# Shaping a nanobody interface with a fungal metalloendopeptidase

The starting design is a 119-residue nanobody with no reliably predicted placement on its target, the peptidyl-Lys metalloendopeptidase of Pleurotus ostreatus. Nothing here is measured in a laboratory: all structures are computed, and each effect is judged from the modelled interface.

Target sequence: ATFVGCSATRQTQLNAAASQAQTYAANALSYLNSHTSSTTRYTTWFGTFVTSRYNTVLSHFSSISSNTFSSYTFDCTCSDSGTYAFVNPSNFGYVTLCGAFWNAPVAGTDSRGGTLIHESSHFTRNGGTDDHVYGQAGAQSLARSNPAQAIDNADSHEYFAENNPALA

Starting nanobody: EVQLVESGGGLVQPGGSLRLSCAASGFAFEFFPMSWVRQAPGKGLEWVATIRARGGETDYVDSVKGRFTISRDNAKKSLYLQMNSLRAEDTAVYYCAREPSKKLGGFYRGQGTLVTVSS

Backbone model:
């Protein structure tokens, strides 16, 4: 990876997060390829299973899983404690980490690895998702009320990938 | 330091119009969705409208659809709310807001600007 303004400690944390994100992406894609009908895991985060929306989610994770997260550029110059990270969707592979990121676990829920999945989904080549809601409860509510937005929601992709707690 | 500063409130007659502004600083405004929320006297916060960073998609609470328009100017790091056909029930303190990230509590919001709709 390329680092901008990152301490040695943060570089180590980011290398671990990139590795975890690669695993999350691969496992999410594998799950979607092997489960081509409605499942609890899918509907929890993306809502009612409809072939066109499933194909959209599948295409997102296919693109994300083809990314090499260890080749990303990580920018540590943001100190905003109110956010985890952000990207310019048109500047592929460039992720700015902010203050909240460093307090997150590498894996689990709202994890560093999950944050990289979240941010990678914003890149236009990966699907160009937006931030309709944040948080597991909000994402689940969105999945129930508006599946069209749920498949366009970055946190929904993160929580599907983190799969914590695990769903079938 | 994240700062959001609202302006443009005031006293207006029913049926009138106001345009609220919000100046943002201390974060990469252009990459975040932004919202207006309001608090009527003695009541809790009510979400009013959101504008997405990408594509400029907007969403509104039903009671203001067709009357209010949210907009943003990323170059000026500014958020706006054009309020038309104002009604007494629109009386509130209006806040510009950036939603909290996942684990951090509370809205980032300013001190608000008071809108009073009264004859």
């Amino acid at each position: 990876a390329t680092f901008v303004g990152c301490s040695a400690t943060r570089q180590t944390q980011l290398n671990a997060a990139a590795s975890q994100a690669q695993t999350y992406a691969a496992n999410a894609l594998s799950y979607l390829n092997s489960h081509t009908s409605s499942t609890t895991r899918y509907t929890t985060w993306f809502g009612t299973f409809v072939t066109s929306r499933y194909n959209t989610v599948l295409s997102h994770f296919s693109s994300i899983s083809s990314n090499t997260f260890s080749s990303y550029t990580f920018d540590c110059t943001c100190s905003d404690s109110g956010t985890y990270a952000f990207v310019n969707p048109s500047n592929f592979g460039y992720v700015t980490l902010c203050g909240a990121f460093w307090n997150a676990p590498v894996a689990g829920t709202d994890s560093r690895g999950g944050t990289l999945i979240h941010e990678s989904s914003h890149f236009t080549r990966n699907g160009g998702t937006d931030d309709h809601v944040y948080g597991q409860a909000g994402a689940q509510s969105l999945a129930r009320s508006n599946p069209a937005q749920a498949i366009d929601n970055a946190d929904s992709h993160e929580y599907f990938a983190e799969n914590n707690p695990a769903l079938a | 330091e994240v700062q959001l500063v609202e302006s443009g409130g005031g006293l207006v007659q029913p049926g009138g119009s106001l345009r609220l502004s919000c100046a943002a600083s201390g974060f990469a405004f252009e990459f975040f969705p932004m919202s207006w929320v309001r608090q009527a006297p003695g009541k809790g916060l009510e979400w009013v409208a959101t504008i997405r960073a990408r594509g400029g998609e907007t969403d509104y609470v039903d009671s203001v659809k067709g009357r209010f328009t949210i907009s943003r100017d990323n170059a000026k790091k500014s958020l706006y709310l054009q309020m038309n056909s104002l009604r007494a029930e629109d009386t509130a303190v209006y806040y510009c807001a950036r939603e909290p990230s996942k684990k951090l509590g509370g809205f980032y919001r300013g001190q608000g600007t008071l809108v009073t709709v009264s004859s």

Numbering is sequential along each chain and follows no antibody scheme. Target residues are labelled as such; all others belong to the nanobody. Each round modifies the reference, the best design so far.

## The CDR3 loop

In round 1, consider K103G, which removes a lysine whose partners are undefined. It greatly improves predicted binding and is carried forward. Gly103 makes no lasting contact, so the benefit may come from shedding an ill-fitting side chain or letting the loop turn more freely.

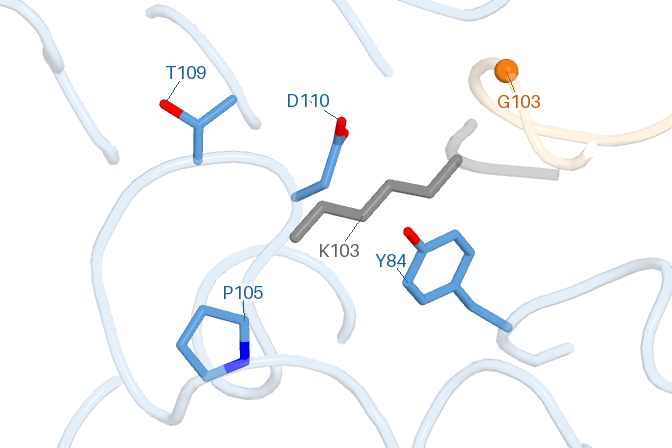
K103G, with the old side chain gray, the new residue orange, and target Tyr84, Pro105, Thr109 and Asp110 blue. Throughout, dashed lines are the polar contacts of just the one model drawn; the discussion ignores those that don't recur across predictions.

Round 2 makes P100L, where proline only grazes target Gly82 and Tyr134. Predicted affinity increases sharply, and this becomes the reference. Leu100 rests against target Gly82, while Ser101 gains hydrogen bonds to target Thr83 and the backbone of target Tyr84. Releasing proline's constraint probably helps the neighbouring residues settle.

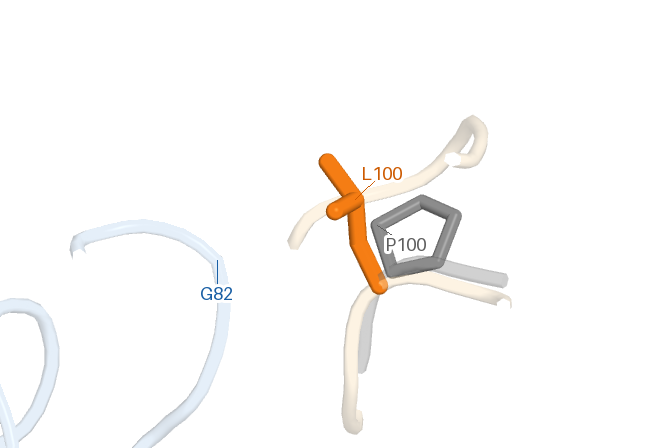
P100L beside target Gly82.

Round 3 examines L104W, at a leucine nestled against target Gly82, Tyr84 and Ala100. Modelled binding is greatly diminished, so leucine stays. Of those partners, tryptophan keeps only target Tyr84, and Ser101 loses its hydrogen bond to target Thr83. The large ring probably displaces the loop.

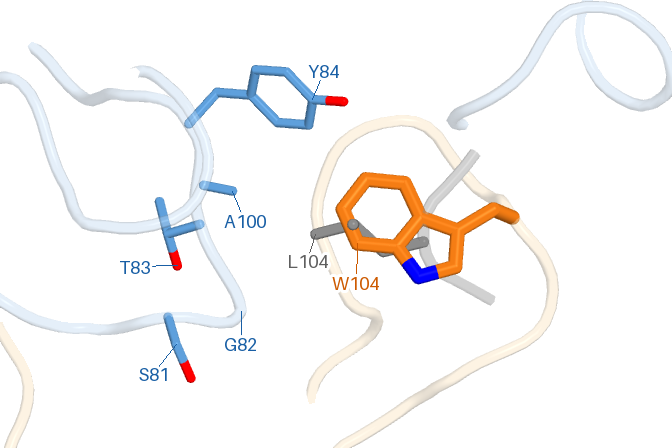
L104W among target Gly82, Tyr84 and Ala100.

## Contacts across the three loops

Round 4 tries P33N in CDR1, where proline lies against target Asp131. It seems to leave predicted affinity intact and is not adopted. Asparagine hydrogen-bonds to that aspartate's backbone, but Ser101 loses contact with target Thr83, perhaps cancelling the gain.

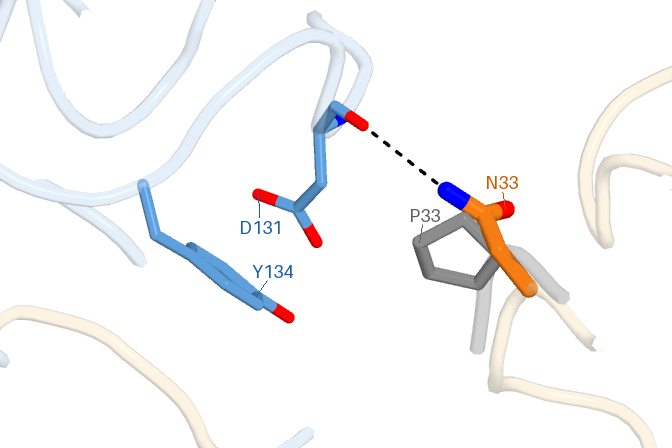
P33N near target Asp131 and Tyr134.

Round 5 checks Y108N, at a CDR3 tyrosine that touches and hydrogen-bonds to target Asp80 and Gly82. The prediction looks like a draw, and the reference stands. Asn108 holds no steady contact, suggesting that the tyrosine's interactions are dispensable.

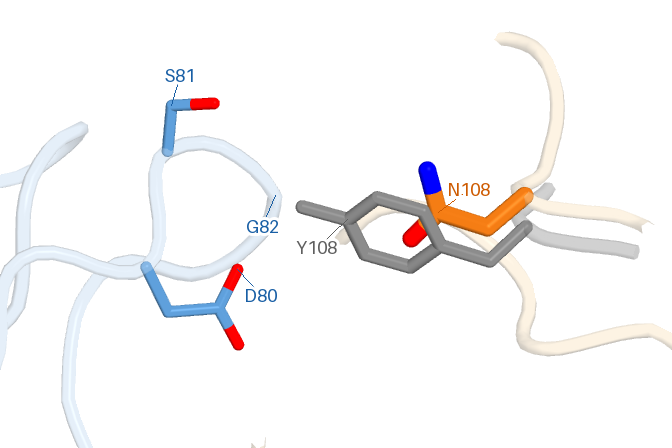
Y108N beside target Asp80, Ser81 and Gly82.

In round 6, consider P33Y, again replacing the proline against target Asp131. It tends to leave computed binding alone, so proline remains. Tyrosine reaches target Asp131 and Tyr134 while Glu99 loses the latter, possibly an even exchange.

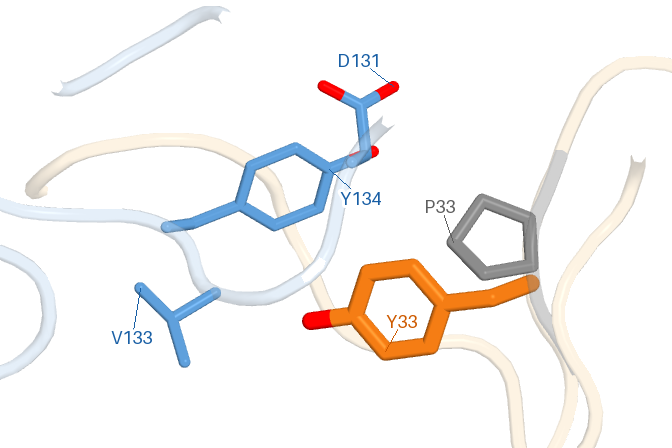
P33Y near target Asp131, Val133 and Tyr134.

Round 7 makes R52G in CDR2, where arginine touches target His132 and forms salt bridges with target Asp130 and Asp152. Predicted affinity is maintained, and the reference is unchanged. Glycine has no stable partner, so the bridges may barely repay the cost of desolvating and ordering arginine.

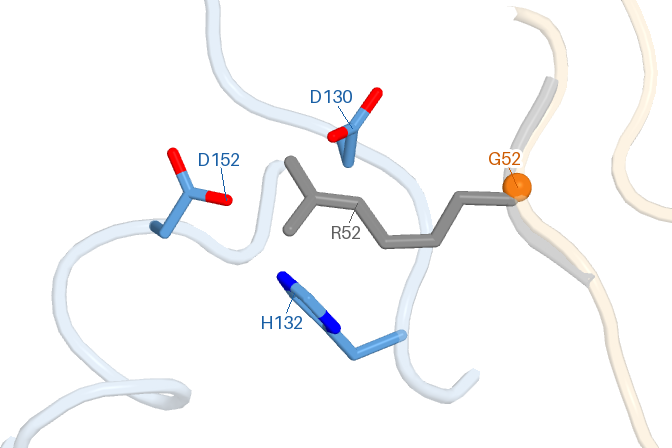
R52G with target Asp130, His132 and Asp152.

Round 8 examines F31Q, L100V and K102L together. Phe31 lies against target Phe86, Asn88 and Pro89, and Leu100 against target Gly82. Lys102 contacts target Tyr84, hydrogen-bonds to target His118 and pairs with target Asp155 and Glu158. Modelled binding is severely diminished, and the set is dropped. The nanobody no longer has a dependable placement. Removing lysine from an acidic pocket is a plausible cause, but the three effects cannot be separated.

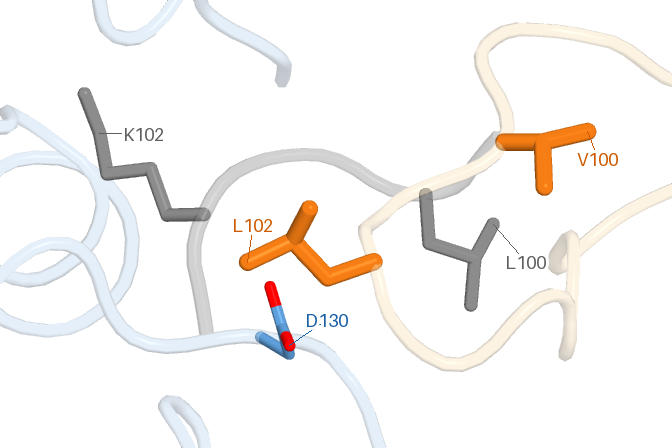
K102L and L100V, with the old binder laid onto the new pose and target Asp130 drawn.

Round 9 tries S101D, at a serine that touches target Tyr134 and hydrogen-bonds to target Gly82, Thr83 and Tyr84. Predicted affinity seems intact, and serine stays. Aspartate preserves the bonds to the backbone of target Gly82 and Tyr84, which may explain why its approach to negatively charged target Asp155 is tolerated.

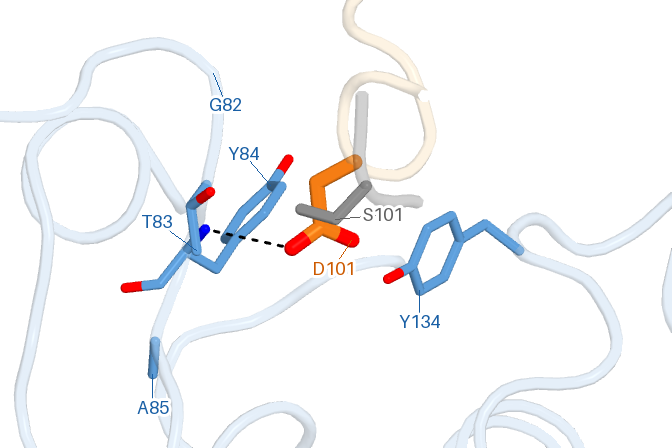
S101D alongside target Gly82, Thr83, Tyr84 and Tyr134.

Round 10 checks L104Y, returning to the leucine against target Gly82, Tyr84 and Ala100. In silico it looks like a large downgrade and is rejected. Tyrosine retains only target Ala100, and Leu100 loses target Gly82. As with tryptophan, an aromatic ring appears too bulky here.

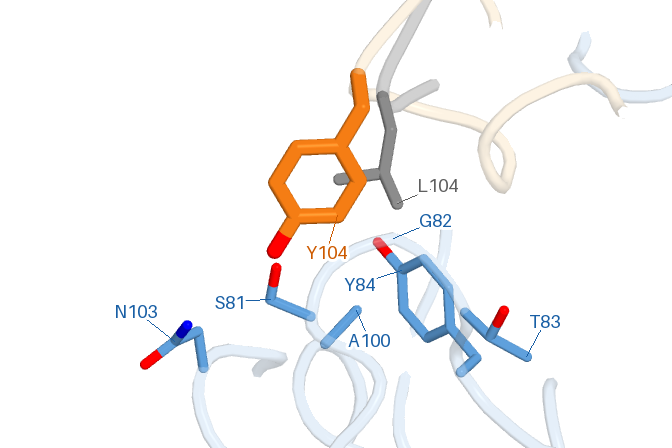
L104Y among target Gly82, Tyr84, Ala100 and Asn103.

## Around target Asp130 and Tyr134

In round 11, consider R52E, reversing the charge paired with target Asp130 and Asp152. It leaves predicted binding about level and is not kept. Glutamate sits near target Asp130, but both it and Glu57 hydrogen-bond to target His132, perhaps offsetting the repulsion.

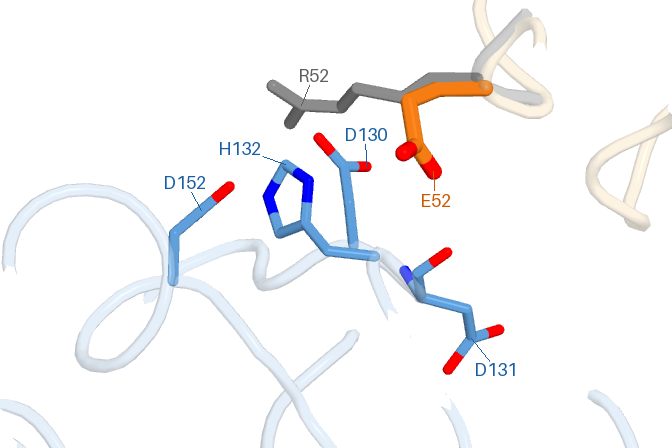
R52E with target Asp130, His132 and Asp152.

Round 12 makes E99L in CDR3, where glutamate leans on target Tyr134. Computed affinity is maintained, and the reference stands. Leucine only brushes the ring, suggesting that close contact from this position matters little.

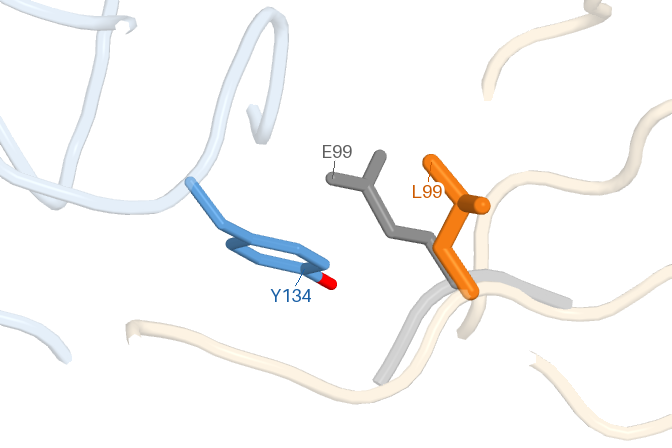
E99L beside target Tyr134.

Round 13 examines R54N, at a CDR2 arginine touching target Pro89. Modelled binding is essentially unaffected, so arginine stays. Asparagine hydrogen-bonds to the backbone of target Gly128, a gain possibly balanced by contacts lost in CDR3.

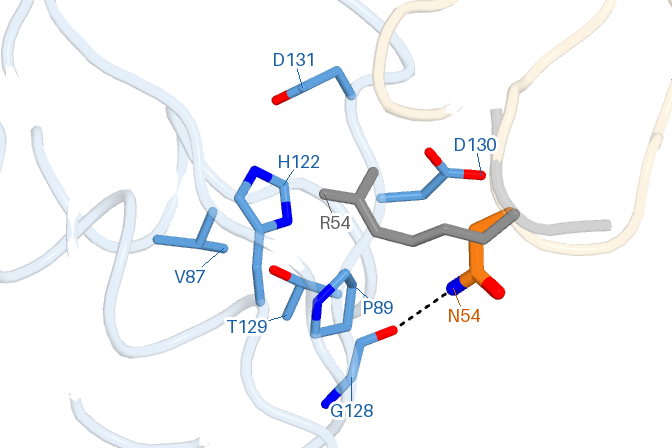
R54N near target Pro89, Gly128, Thr129 and Asp130.

Round 14 tries R52T, replacing the arginine that bridges to target Asp130 and Asp152. It seems to enhance predicted affinity and enters the reference. Threonine hydrogen-bonds to target Asp130 and fits against it and target His132. Since glycine and glutamate bring no gain, the benefit probably comes from a compact hydrogen-bond donor rather than from losing arginine alone.

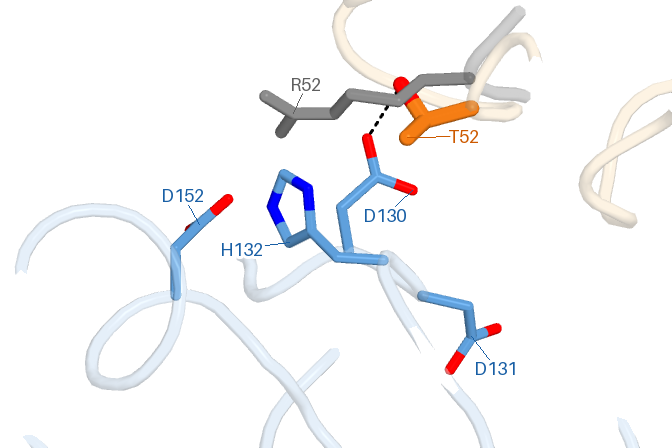
R52T with target Asp130, His132 and Asp152.

## The CDR2 turn together with CDR3

Round 15 checks R54Q, G55F and L100Y. Arg54 now hydrogen-bonds to the backbone of target Gly128, the backbones of Arg54 and Gly55 bond to target Asp130, and Leu100 touches target Gly82. The prediction looks even, and the set is not adopted. Both bonds to target Asp130 survive and Tyr100 still meets target Gly82, which may explain the tolerance.

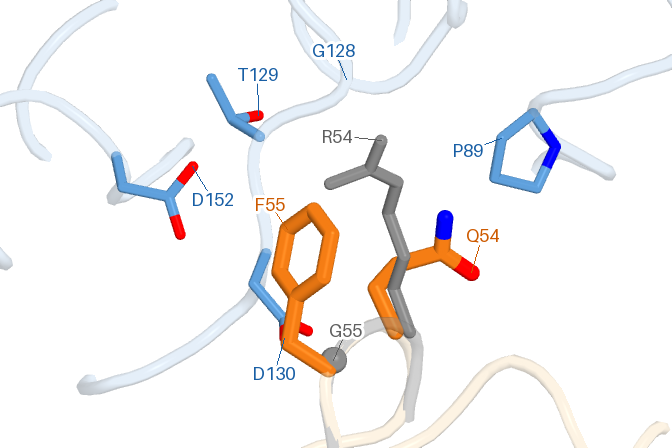
R54Q and G55F near target Pro89, Gly128 and Asp130.

In round 16, consider R54D, G55S and S101K, which alter the same turn at target Gly128 and Asp130, plus the serine against target Gly82, Thr83 and Tyr134. They greatly worsen predicted binding and are discarded. Lys101 gains a salt bridge to target Glu119, but positions 52, 54 and 55 lose their hydrogen bonds to target Asp130. Repulsion between Asp54 and that aspartate is a likely contributor, though it is not tested alone.

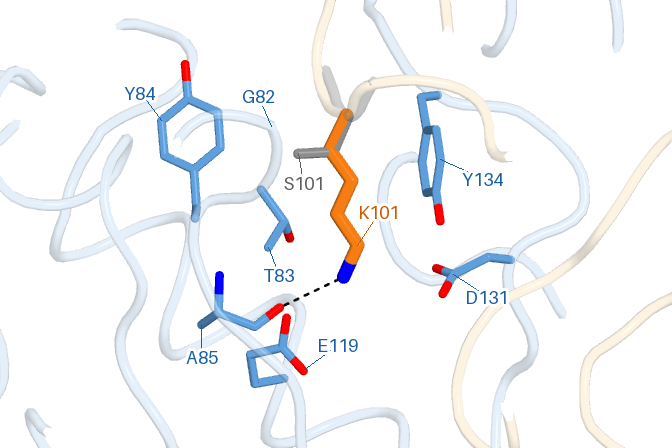
S101K among target Thr83, Ala85, Glu119 and Tyr134.

Round 17 makes R54N, G55K and S101D, starting from those same contacts. Predicted affinity increases slightly, and all three are carried forward. Asn54 hydrogen-bonds to the backbone of target Gly128 and Thr129, Lys55 forms a salt bridge with target Asp152, and Asp101 bonds to the backbone of target Tyr84. Lysine plausibly suits this acidic patch. However, R54N and S101D are tested singly only on an earlier reference, so the credit remains shared.

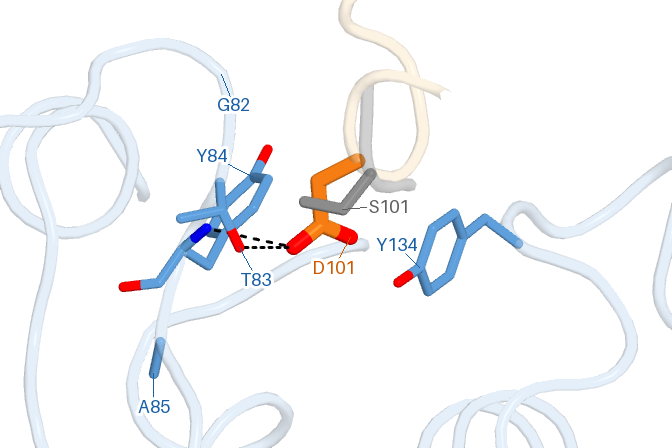
S101D alongside target Gly82, Thr83 and Tyr84.

## The CDR1 edge

Round 18 examines P33K, where proline now touches target Asp131 and Tyr134. Modelled binding is essentially unaffected, and proline stays. Lysine instead hydrogen-bonds to the backbone of target His132. Together with asparagine and tyrosine, it suggests a permissive position.

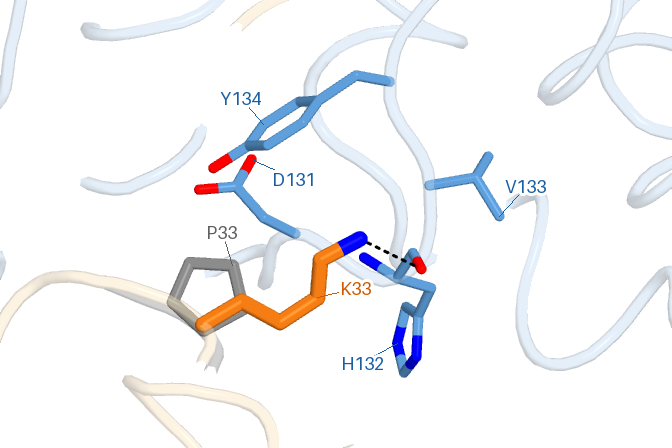
P33K near target Asp131, His132 and Tyr134.

## The whole interface

The best design is that of round 17, carrying R52T, R54N, G55K, P100L, S101D and K103G. Its interface is confidently modelled, and its predicted binding is far better than that of the start.

Final nanobody: EVQLVESGGGLVQPGGSLRLSCAASGFAFEFFPMSWVRQAPGKGLEWVATITANKGETDYVDSVKGRFTISRDNAKKSLYLQMNSLRAEDTAVYYCARELDKGLGGFYRGQGTLVTVSS

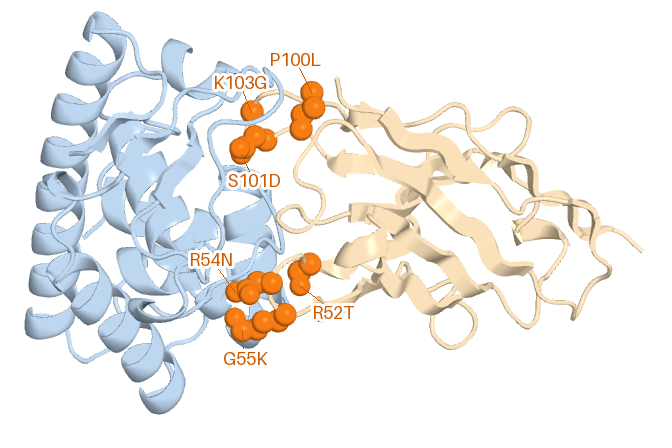
The final complex, with the target pale blue, the binder pale orange and side chains that differ from the start as orange spheres.

The predictions favor a CDR3 that lies closely along target Gly82 to Tyr84, with glycine at 103, leucine rather than proline at 100, and leucine at 104. Serine and aspartate both serve at 101. Lys102 pairs with target Asp155 and Glu158, while Phe31 covers target Phe86 to Pro89. Both seem worth preserving, although neither is tested alone.

In CDR2, the predictions favor a small hydrogen-bond donor, threonine, at 52 and a turn whose backbone engages target Asp130, possibly helped by Asn54 and Lys55. Positions 33, 99 and 108 tolerate the replacements tried. The clearest feature to avoid is a bulky aromatic at 104. On the weaker evidence of combined substitutions, the predictions also discourage an acid at 54 and a hydrophobic replacement for Lys102.